Mutating a nanobody against endoribonuclease YbeY

The target is YbeY, an endoribonuclease from Candidatus Uhrbacteria. The site spans a few strands, a neighbouring helix and nearby loops, mixing hydrophobic and polar side chains.

Target sequence: MIVFEVNFGTLKGGQRVPRRRIAAVFGATSRILKLSGRRSVSVAFVNTPAMRQLNEAYHGERGVTDVLAFPSDALSGRDGYLGEIVLHYSRAKQQAQARGVSVRRELDLLLVHGLLHLLGYDHDTDTKRARMFRLQDRILNL

Starting nanobody: QVQLVESGGGLVQPGRSLRLSCAASGYTYGIFYMAWYRQAPGKQRELVASILSNGITNYADSVKGRFTISRDNGKNTVYLQMNSLKPEDTAVYYCNVDLQDYWGQGTQVTVSS

This is the structural model for those sequences.
């Protein structure tokens, strides 16, 4: 079971993903990966200046991305705490338009993507990238 | 609701040290980013130091080597150890969490002879 807290920042009304939708996406991930025990995640939405600052602090580079994941350190983390997923709504909206999908669908993808990173998946090779994207498709499409 | 309480400011002589702390409440799980900002009279608020939940730090050039940021994830508390204080460090110091537009009252640091 994956429980979570979400901070929508400055997002309003229809920009806010329903909490039940986030729960459904994380629940599907937990079921597909057969995760045992209680896990927890923090989800936050940030604006453009904040995302740029995070990229600079974390990577030493300028720019904005649509999602970042900060895995918990096992030595310093709480029991079952996976870490933080940070999303940029405006970038996600732009990416949804480029892909021809709804913003809600794009946010679902980014939530799964972030959660898989917290669980130790990555995409630093073509093989790992393909595996990760197939897993995301299974979780979202079934 | 998020609340930020800064403490540890004061009046000190140049070359001395202060340690600031800030407790964040209103979070159930984790905070990915904690930081200290400062604002001197007539100036804009500026980043002093930041620390991610994984311990990666970033410092303003003006404080590198003198200031150390740290955090206690279990208490959602961020600290700023300020050594070798200079008059130009005089400001109100504010903490920030998760890069959100939430600010407390801050804590005054005054460095003067």
């Amino acid at each position: 079971m994956i429980v979570f807290e979400v901070n929508f920042g400055t997002l309003k009304g229809g920009q806010r993903v329903p909490r039940r939708r986030i729960a459904a996406v994380f629940g599907a991930t937990s079921r597909i990966l057969k995760l045992s025990g209680r896990r927890s995640v923090s989800v936050a939405f940030v604006n453009t200046p904040a995302m740029r600052q995070l990229n600079e602090a974390y990577h030493g580079e300028r720019g904005v991305t649509d999602v970042l994941a900060f895995p918990s350190d096992a030595l310093s983390g709480r029991d079952g705490y996976l870490g933080e997923i940070v999303l940029h709504y405006s970038r996600a909206k732009q990416q949804a338009q480029a892909r021809g999908v709804s913003v809600r669908r794009e946010l679902d993808l980014l939530l799964v993507h972030g959660l898989l990173h917290l669980l130790g998946y990555d995409h630093d090779t073509d093989t790992k990238r393909a595996r990760m994207f197939r897993l995301q498709d299974r979780i979202l499409n079934l | 609701q998020v609340q930020l309480v800064e403490s540890g400011g004061g009046l000190v002589q140049p070359g001395r040290s202060l340690r600031l702390s800030c407790a964040a409440s209103g979070y159930t799980y984790g905070i990915f980013y904690m930081a200290w900002y400062r604002q001197a009279p007539g100036k804009q608020r500026e980043l002093v130091a930041s620390i991610l939940s994984n311990g990666i730090t970033n410092y303003a050039d003006s404080v590198k080597g003198r200031f150390t940021i740290s955090r206690d994830n279990g208490k959602n508390t961020v600290y700023l150890q300020m050594n070798s204080l200079k008059p130009e460090d005089t400001a109100v110091y504010y903490c920030n969490v998760d890069l959100q537009d939430y600010w407390g009252q801050g804590t005054q640091v005054t460095v003067s002879s």

All structures and binding outcomes here come from prediction, not measurement. Residues are numbered sequentially along each chain, without an antibody numbering scheme. Each design mutates the running best, initially the starting nanobody, and is compared with it.

The F32W, S53L, N58Y mutant should bind the target more avidly than the start, and becomes the running best. Trp32 in CDR1 keeps the target's Ala44, Leu54, Glu84 and Val86, but not Val46 or Phe70. In CDR2, Leu53 trades a hydrogen bond to target Glu84 for contact with Tyr81, and the binder's Tyr58 lies against the target's Ala57 and Tyr58, where asparagine only grazed Ala57. The pose also shifts, so no single mutation can take the credit.

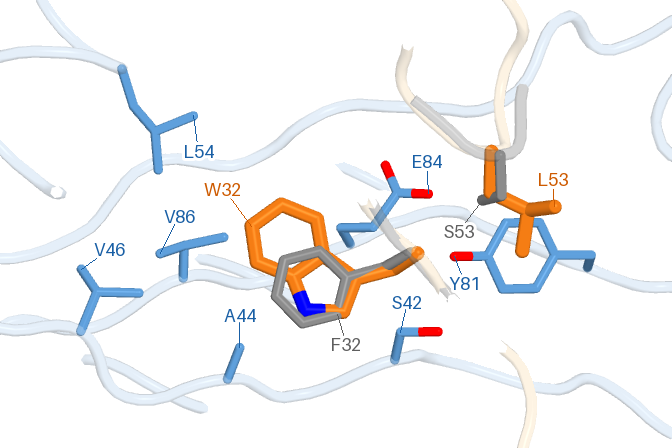
F32W and S53L near target Ala44, Leu54, Tyr81 and Glu84, with the old binder laid onto the new pose, old side chains gray, new ones orange and target residues blue. These views use one predicted model apiece and draw its polar contacts as dashes; the text counts only contacts that most of the models share.

With L99V in CDR3, the predicted interaction is essentially unaffected, so leucine stays. Both side chains touch Ala50 and Leu54 on the target's helix, where a slightly shorter aliphatic group seems sufficient.

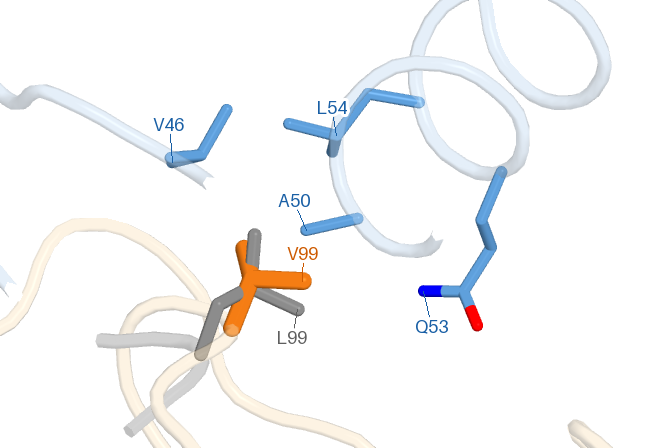
L99V near target Ala50 and Leu54.

Predicted affinity after L52R in CDR2: sharply reduced. Leu52 sits against the target's Tyr58 and Phe70, and with arginine the complex cannot be modelled reliably. A long, charged side chain probably suits this aromatic patch poorly.

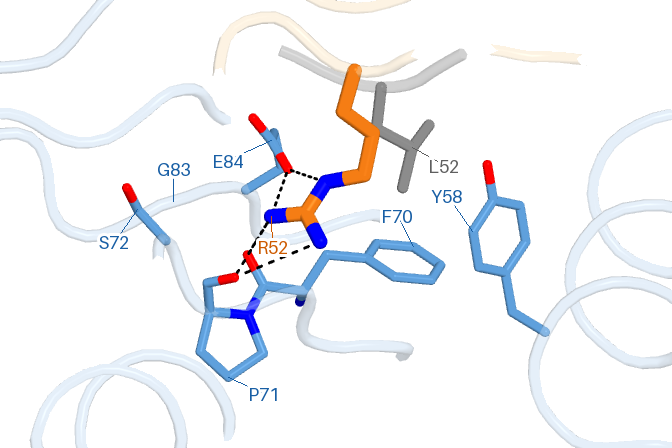
L52R near target Tyr58 and Phe70.

The T57S, Y58L, L99Y mutant should bind much less avidly than the running best. No dependable complex emerges. Thr57 only skims the target, so losing the binder's Tyr58 ring or crowding the target's Ala50 and Leu54 seems the likelier cause, but the effects can't be separated.

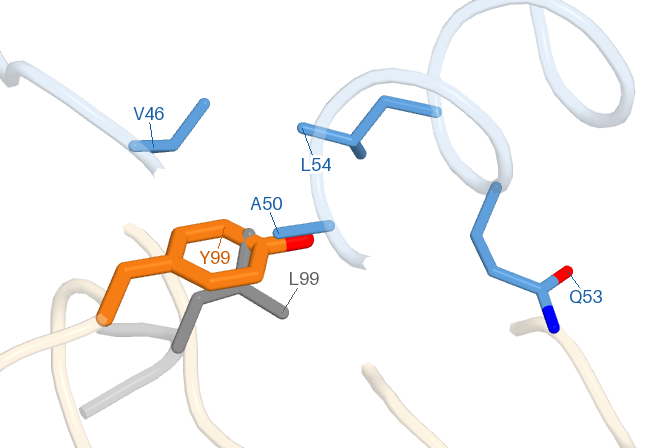
L99Y near target Ala50 and Leu54.

With I56R in CDR2, the predicted interaction benefits greatly, and this becomes the running best. Isoleucine simply touches the target's Tyr58, while arginine keeps that contact and adds a hydrogen bond to its backbone. The binder's Trp32 also reaches Phe70. A long chain with a hydrogen-bond donor at its tip plausibly serves both ring and backbone.

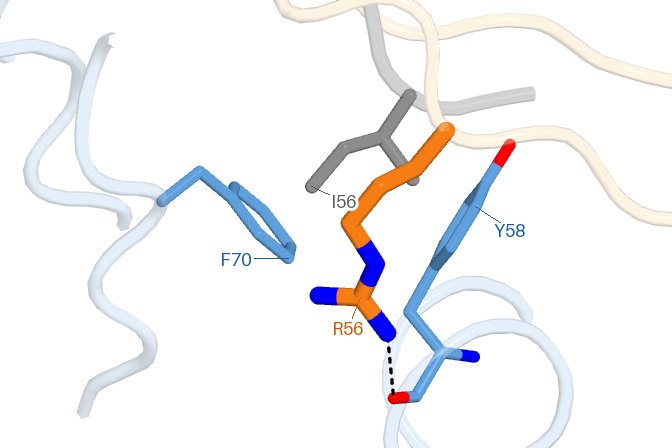
I56R near target Tyr58 and Phe70.

Predicted affinity after S50D in CDR2: greatly reduced. Ser50 hydrogen bonds to the target's Tyr58 through both side chain and backbone. Aspartate loses the backbone bond, and the binder's Trp32 leaves Leu54 and Phe70. New bonds from binder Asn54 don't compensate, perhaps because burying a carboxylate is costly.

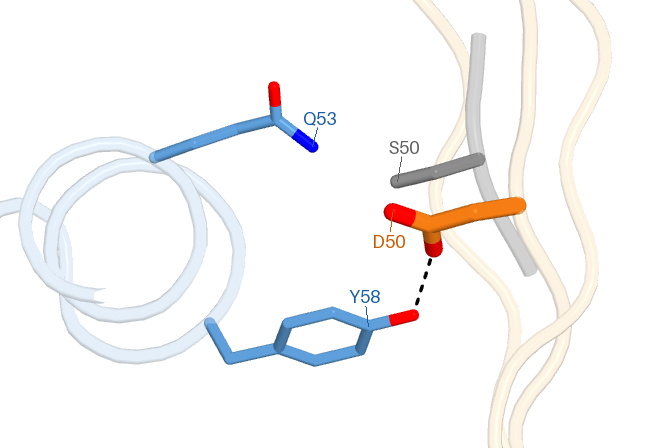
S50D near target Gln53 and Tyr58.

The Y29H mutant should bind about as well as the running best, and isn't kept. Tyr29 in CDR1 rests against the target's Glu5, which histidine hardly reaches. Contacts elsewhere reshuffle a little, but this one appears dispensable.

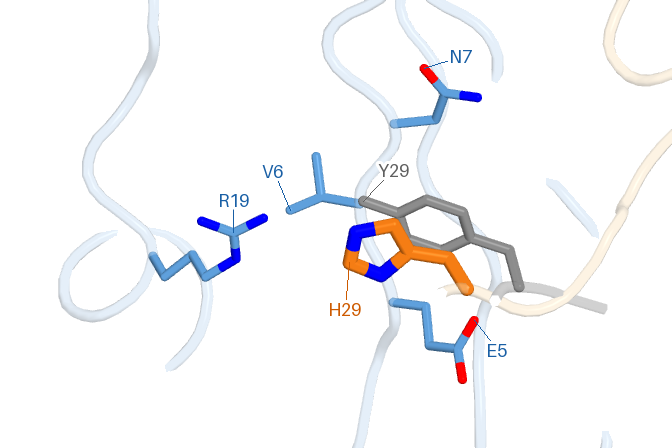
Y29H near target Glu5 and Asn7.

With L52D, the predicted interaction suffers badly, and no trustworthy binding mode remains. Aspartate would replace leucine's nonpolar contact with the target's Tyr58 and Phe70 and bring negative charge near Glu84. Both charges fare poorly here, suggesting a need for hydrophobicity.

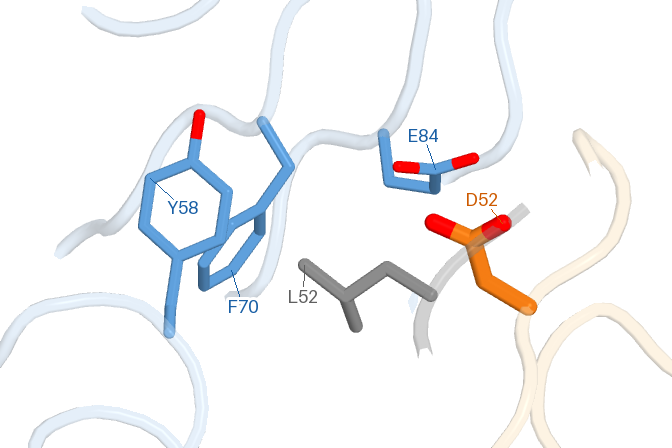
L52D near target Tyr58, Phe70 and Glu84.

Predicted affinity after R56Y: reduced. Tyrosine touches the target's Tyr58 and Phe70, but arginine's hydrogen bond to the target backbone is gone, as is the contact between binder Trp32 and Phe70. Another ring apparently cannot replace a flexible donor.

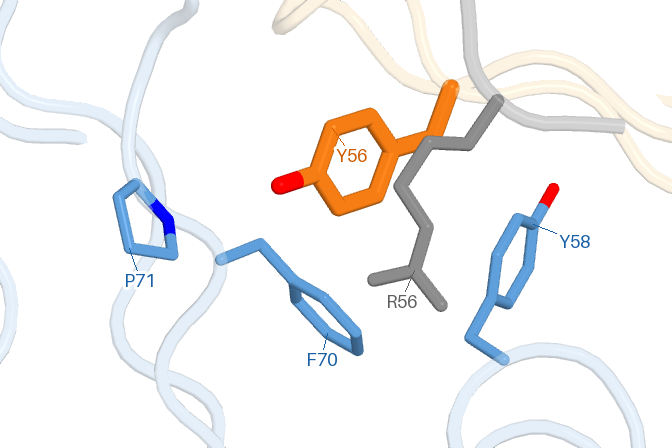
R56Y near target Tyr58 and Phe70.

The Y33K mutant should bind far less avidly than the running best. Tyr33 in CDR1 hydrogen bonds to the target's Gln53 and covers Leu54, and with lysine the binder's placement becomes uncertain. Lysine can donate hydrogen bonds, but presumably misses the ring's shape and nonpolar surface.

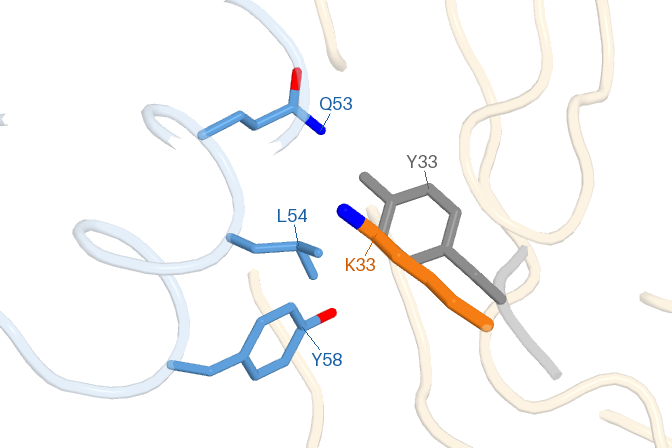
Y33K near target Gln53 and Leu54.

With Y29F, Y33W and L52P together, the predicted interaction suffers heavily, leaving no credible complex to inspect. Binder position 29 has already tolerated a change, so suspicion falls on tryptophan altering the fit at the target's Gln53, or proline constraining CDR2 and withdrawing leucine from the aromatic patch. Neither is isolated.

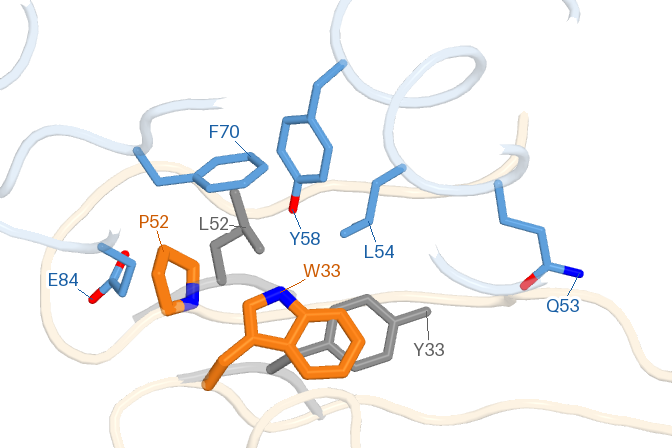
Y33W and L52P near target Gln53, Leu54, Tyr58 and Phe70.

Predicted affinity after N54S in CDR2: improved, making this the running best. Asparagine hydrogen bonds to the backbone of the target's Pro71. Serine instead nestles against Ser72, pairs backbone to backbone with Asp73, and bonds to Glu84 through both hydroxyl and backbone. The binder's Leu53 backbone also engages Glu84, while Arg56 moves its bond from the Tyr58 backbone to that of Pro71. The smaller residue seems to let the loop settle in.

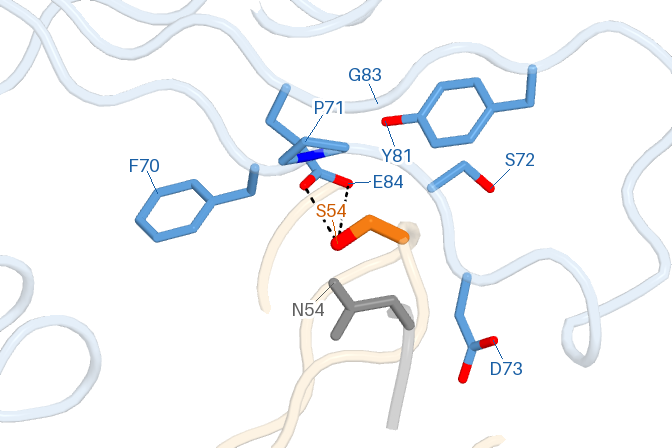
N54S near target Pro71, Ser72, Asp73 and Glu84.

The G30Y, I51A, T57N mutant should bind much as the running best does, and isn't carried forward. Binder residue 30 bonds to the target's Glu5 through its backbone, which tyrosine preserves, while residues 51 and 57 only brush the target's Tyr58 before and after. Added backbone bonds from CDR2 to target Ser76 bring no clear gain.

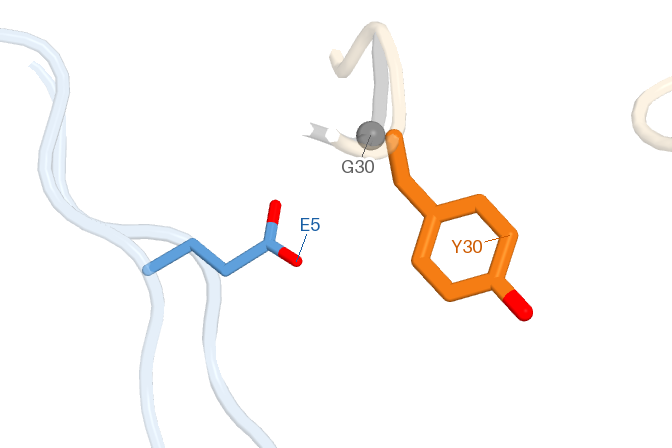
G30Y near target Glu5.

With S54W, the predicted interaction suffers severely. Tryptophan touches the target's Ser72, Ser76 and Tyr81, but serine's bonds to Asp73 and Glu84 vanish, along with those from binder Leu53 to Glu84 and Arg56 to Pro71. The bulky ring probably disrupts the close approach this network needs.

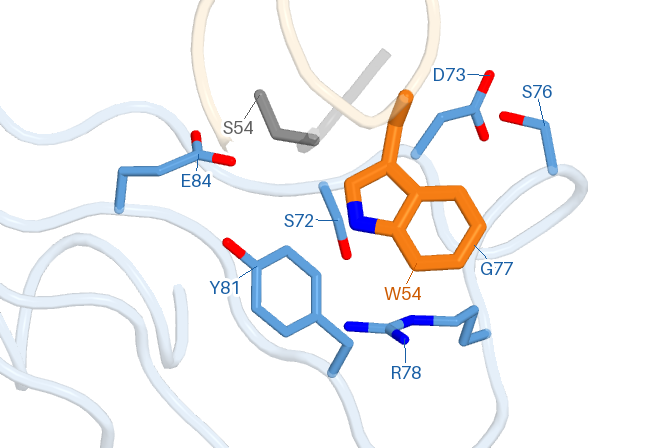
S54W near target Ser72, Asp73, Ser76, Tyr81 and Glu84.

Predicted affinity after W32F: reduced. Restoring phenylalanine keeps the target's Ala44, Glu84 and Val86 but gives up Val46 and Leu54. This isolates one of the first design's mutations and suggests that, in the current background, the larger ring spans the hydrophobic patch better.

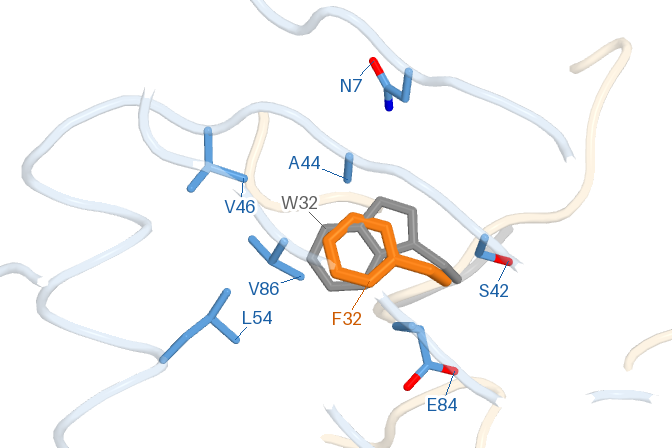
W32F near target Ala44, Val46, Leu54 and Val86.

The R56K mutant should bind about as avidly as the running best, so arginine stays. Lysine likewise lies along the target's Tyr58, Phe70 and Pro71 and bonds to the Pro71 backbone. A long, positively charged donor seems to be what matters.

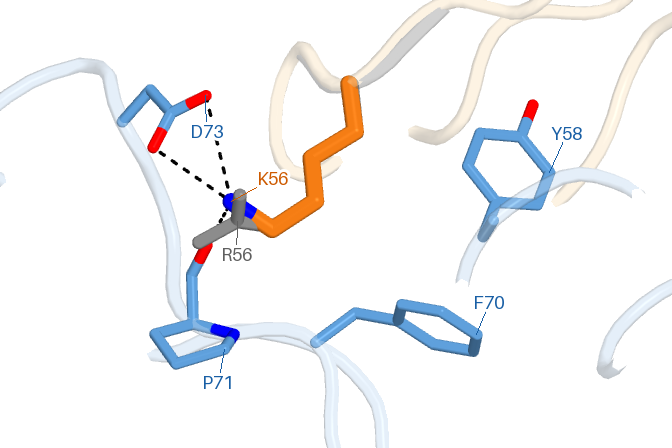
R56K near target Tyr58, Phe70 and Pro71.

With G30R, L52R and Y58L, the predicted interaction suffers greatly. Arg30 adds contacts with the target's Ser40 and Tyr81, Arg52 stays on the aromatic patch and forms a salt bridge with Glu84, and Leu58 keeps tyrosine's partners. However, binder Trp32 loses Val46, Tyr33 loses Leu54 and Leu47 loses Gln53. L52R is a suspect given its earlier showing, though the other mutations may contribute.

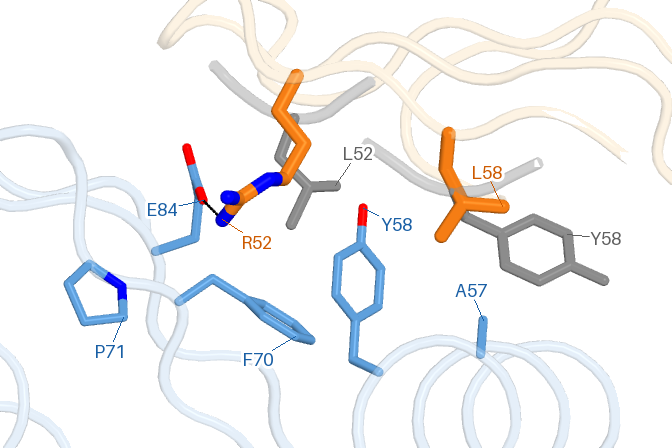
L52R and Y58L near target Ala57, Tyr58, Phe70 and Glu84.

The best design overall carries F32W, S53L, N54S, I56R and N58Y. It is predicted to bind far better than the start, with a confidently modelled interface.

Final nanobody: QVQLVESGGGLVQPGRSLRLSCAASGYTYGIWYMAWYRQAPGKQRELVASILLSGRTYYADSVKGRFTISRDNGKNTVYLQMNSLKPEDTAVYYCNVDLQDYWGQGTQVTVSS

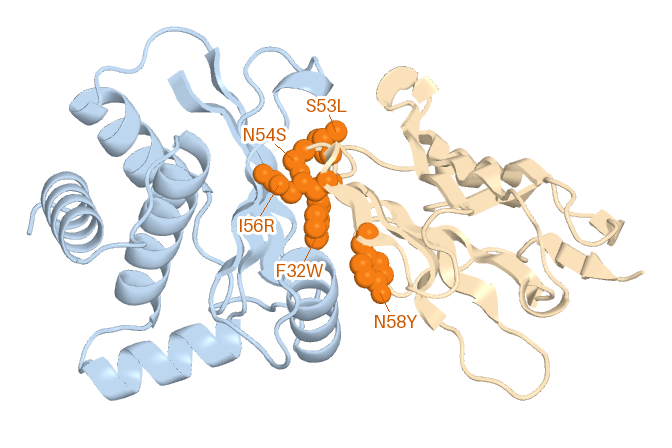
The final complex, with the target pale blue, the binder pale orange and side chains that differ from the start as orange spheres.

For this target, the predictions favor an interface carried mainly by CDR1 and CDR2. The binder does best with tryptophan at 32 across the target's Ala44, Val46, Leu54 and Val86, tyrosine at 33 against Gln53 and Leu54, and leucine at 52 against Tyr58 and Phe70. Around these, they favor serine at 50 bonding to the target's Tyr58, serine at 54 meeting Asp73 and Glu84, and arginine or lysine at 56 reaching the target backbone. Binder Leu53 and Tyr58 belong to the favored design but are never tested alone.

Position 99 accepts leucine or valine, and 29, 30, 51 and 57 look comparatively tolerant. The predictions disfavor charge at 52, aspartate at 50, lysine at 33, a bulky ring at 54 and tyrosine at 56. They also warn against adding contacts, even a salt bridge, at the expense of the central packing or the CDR2 hydrogen bonds.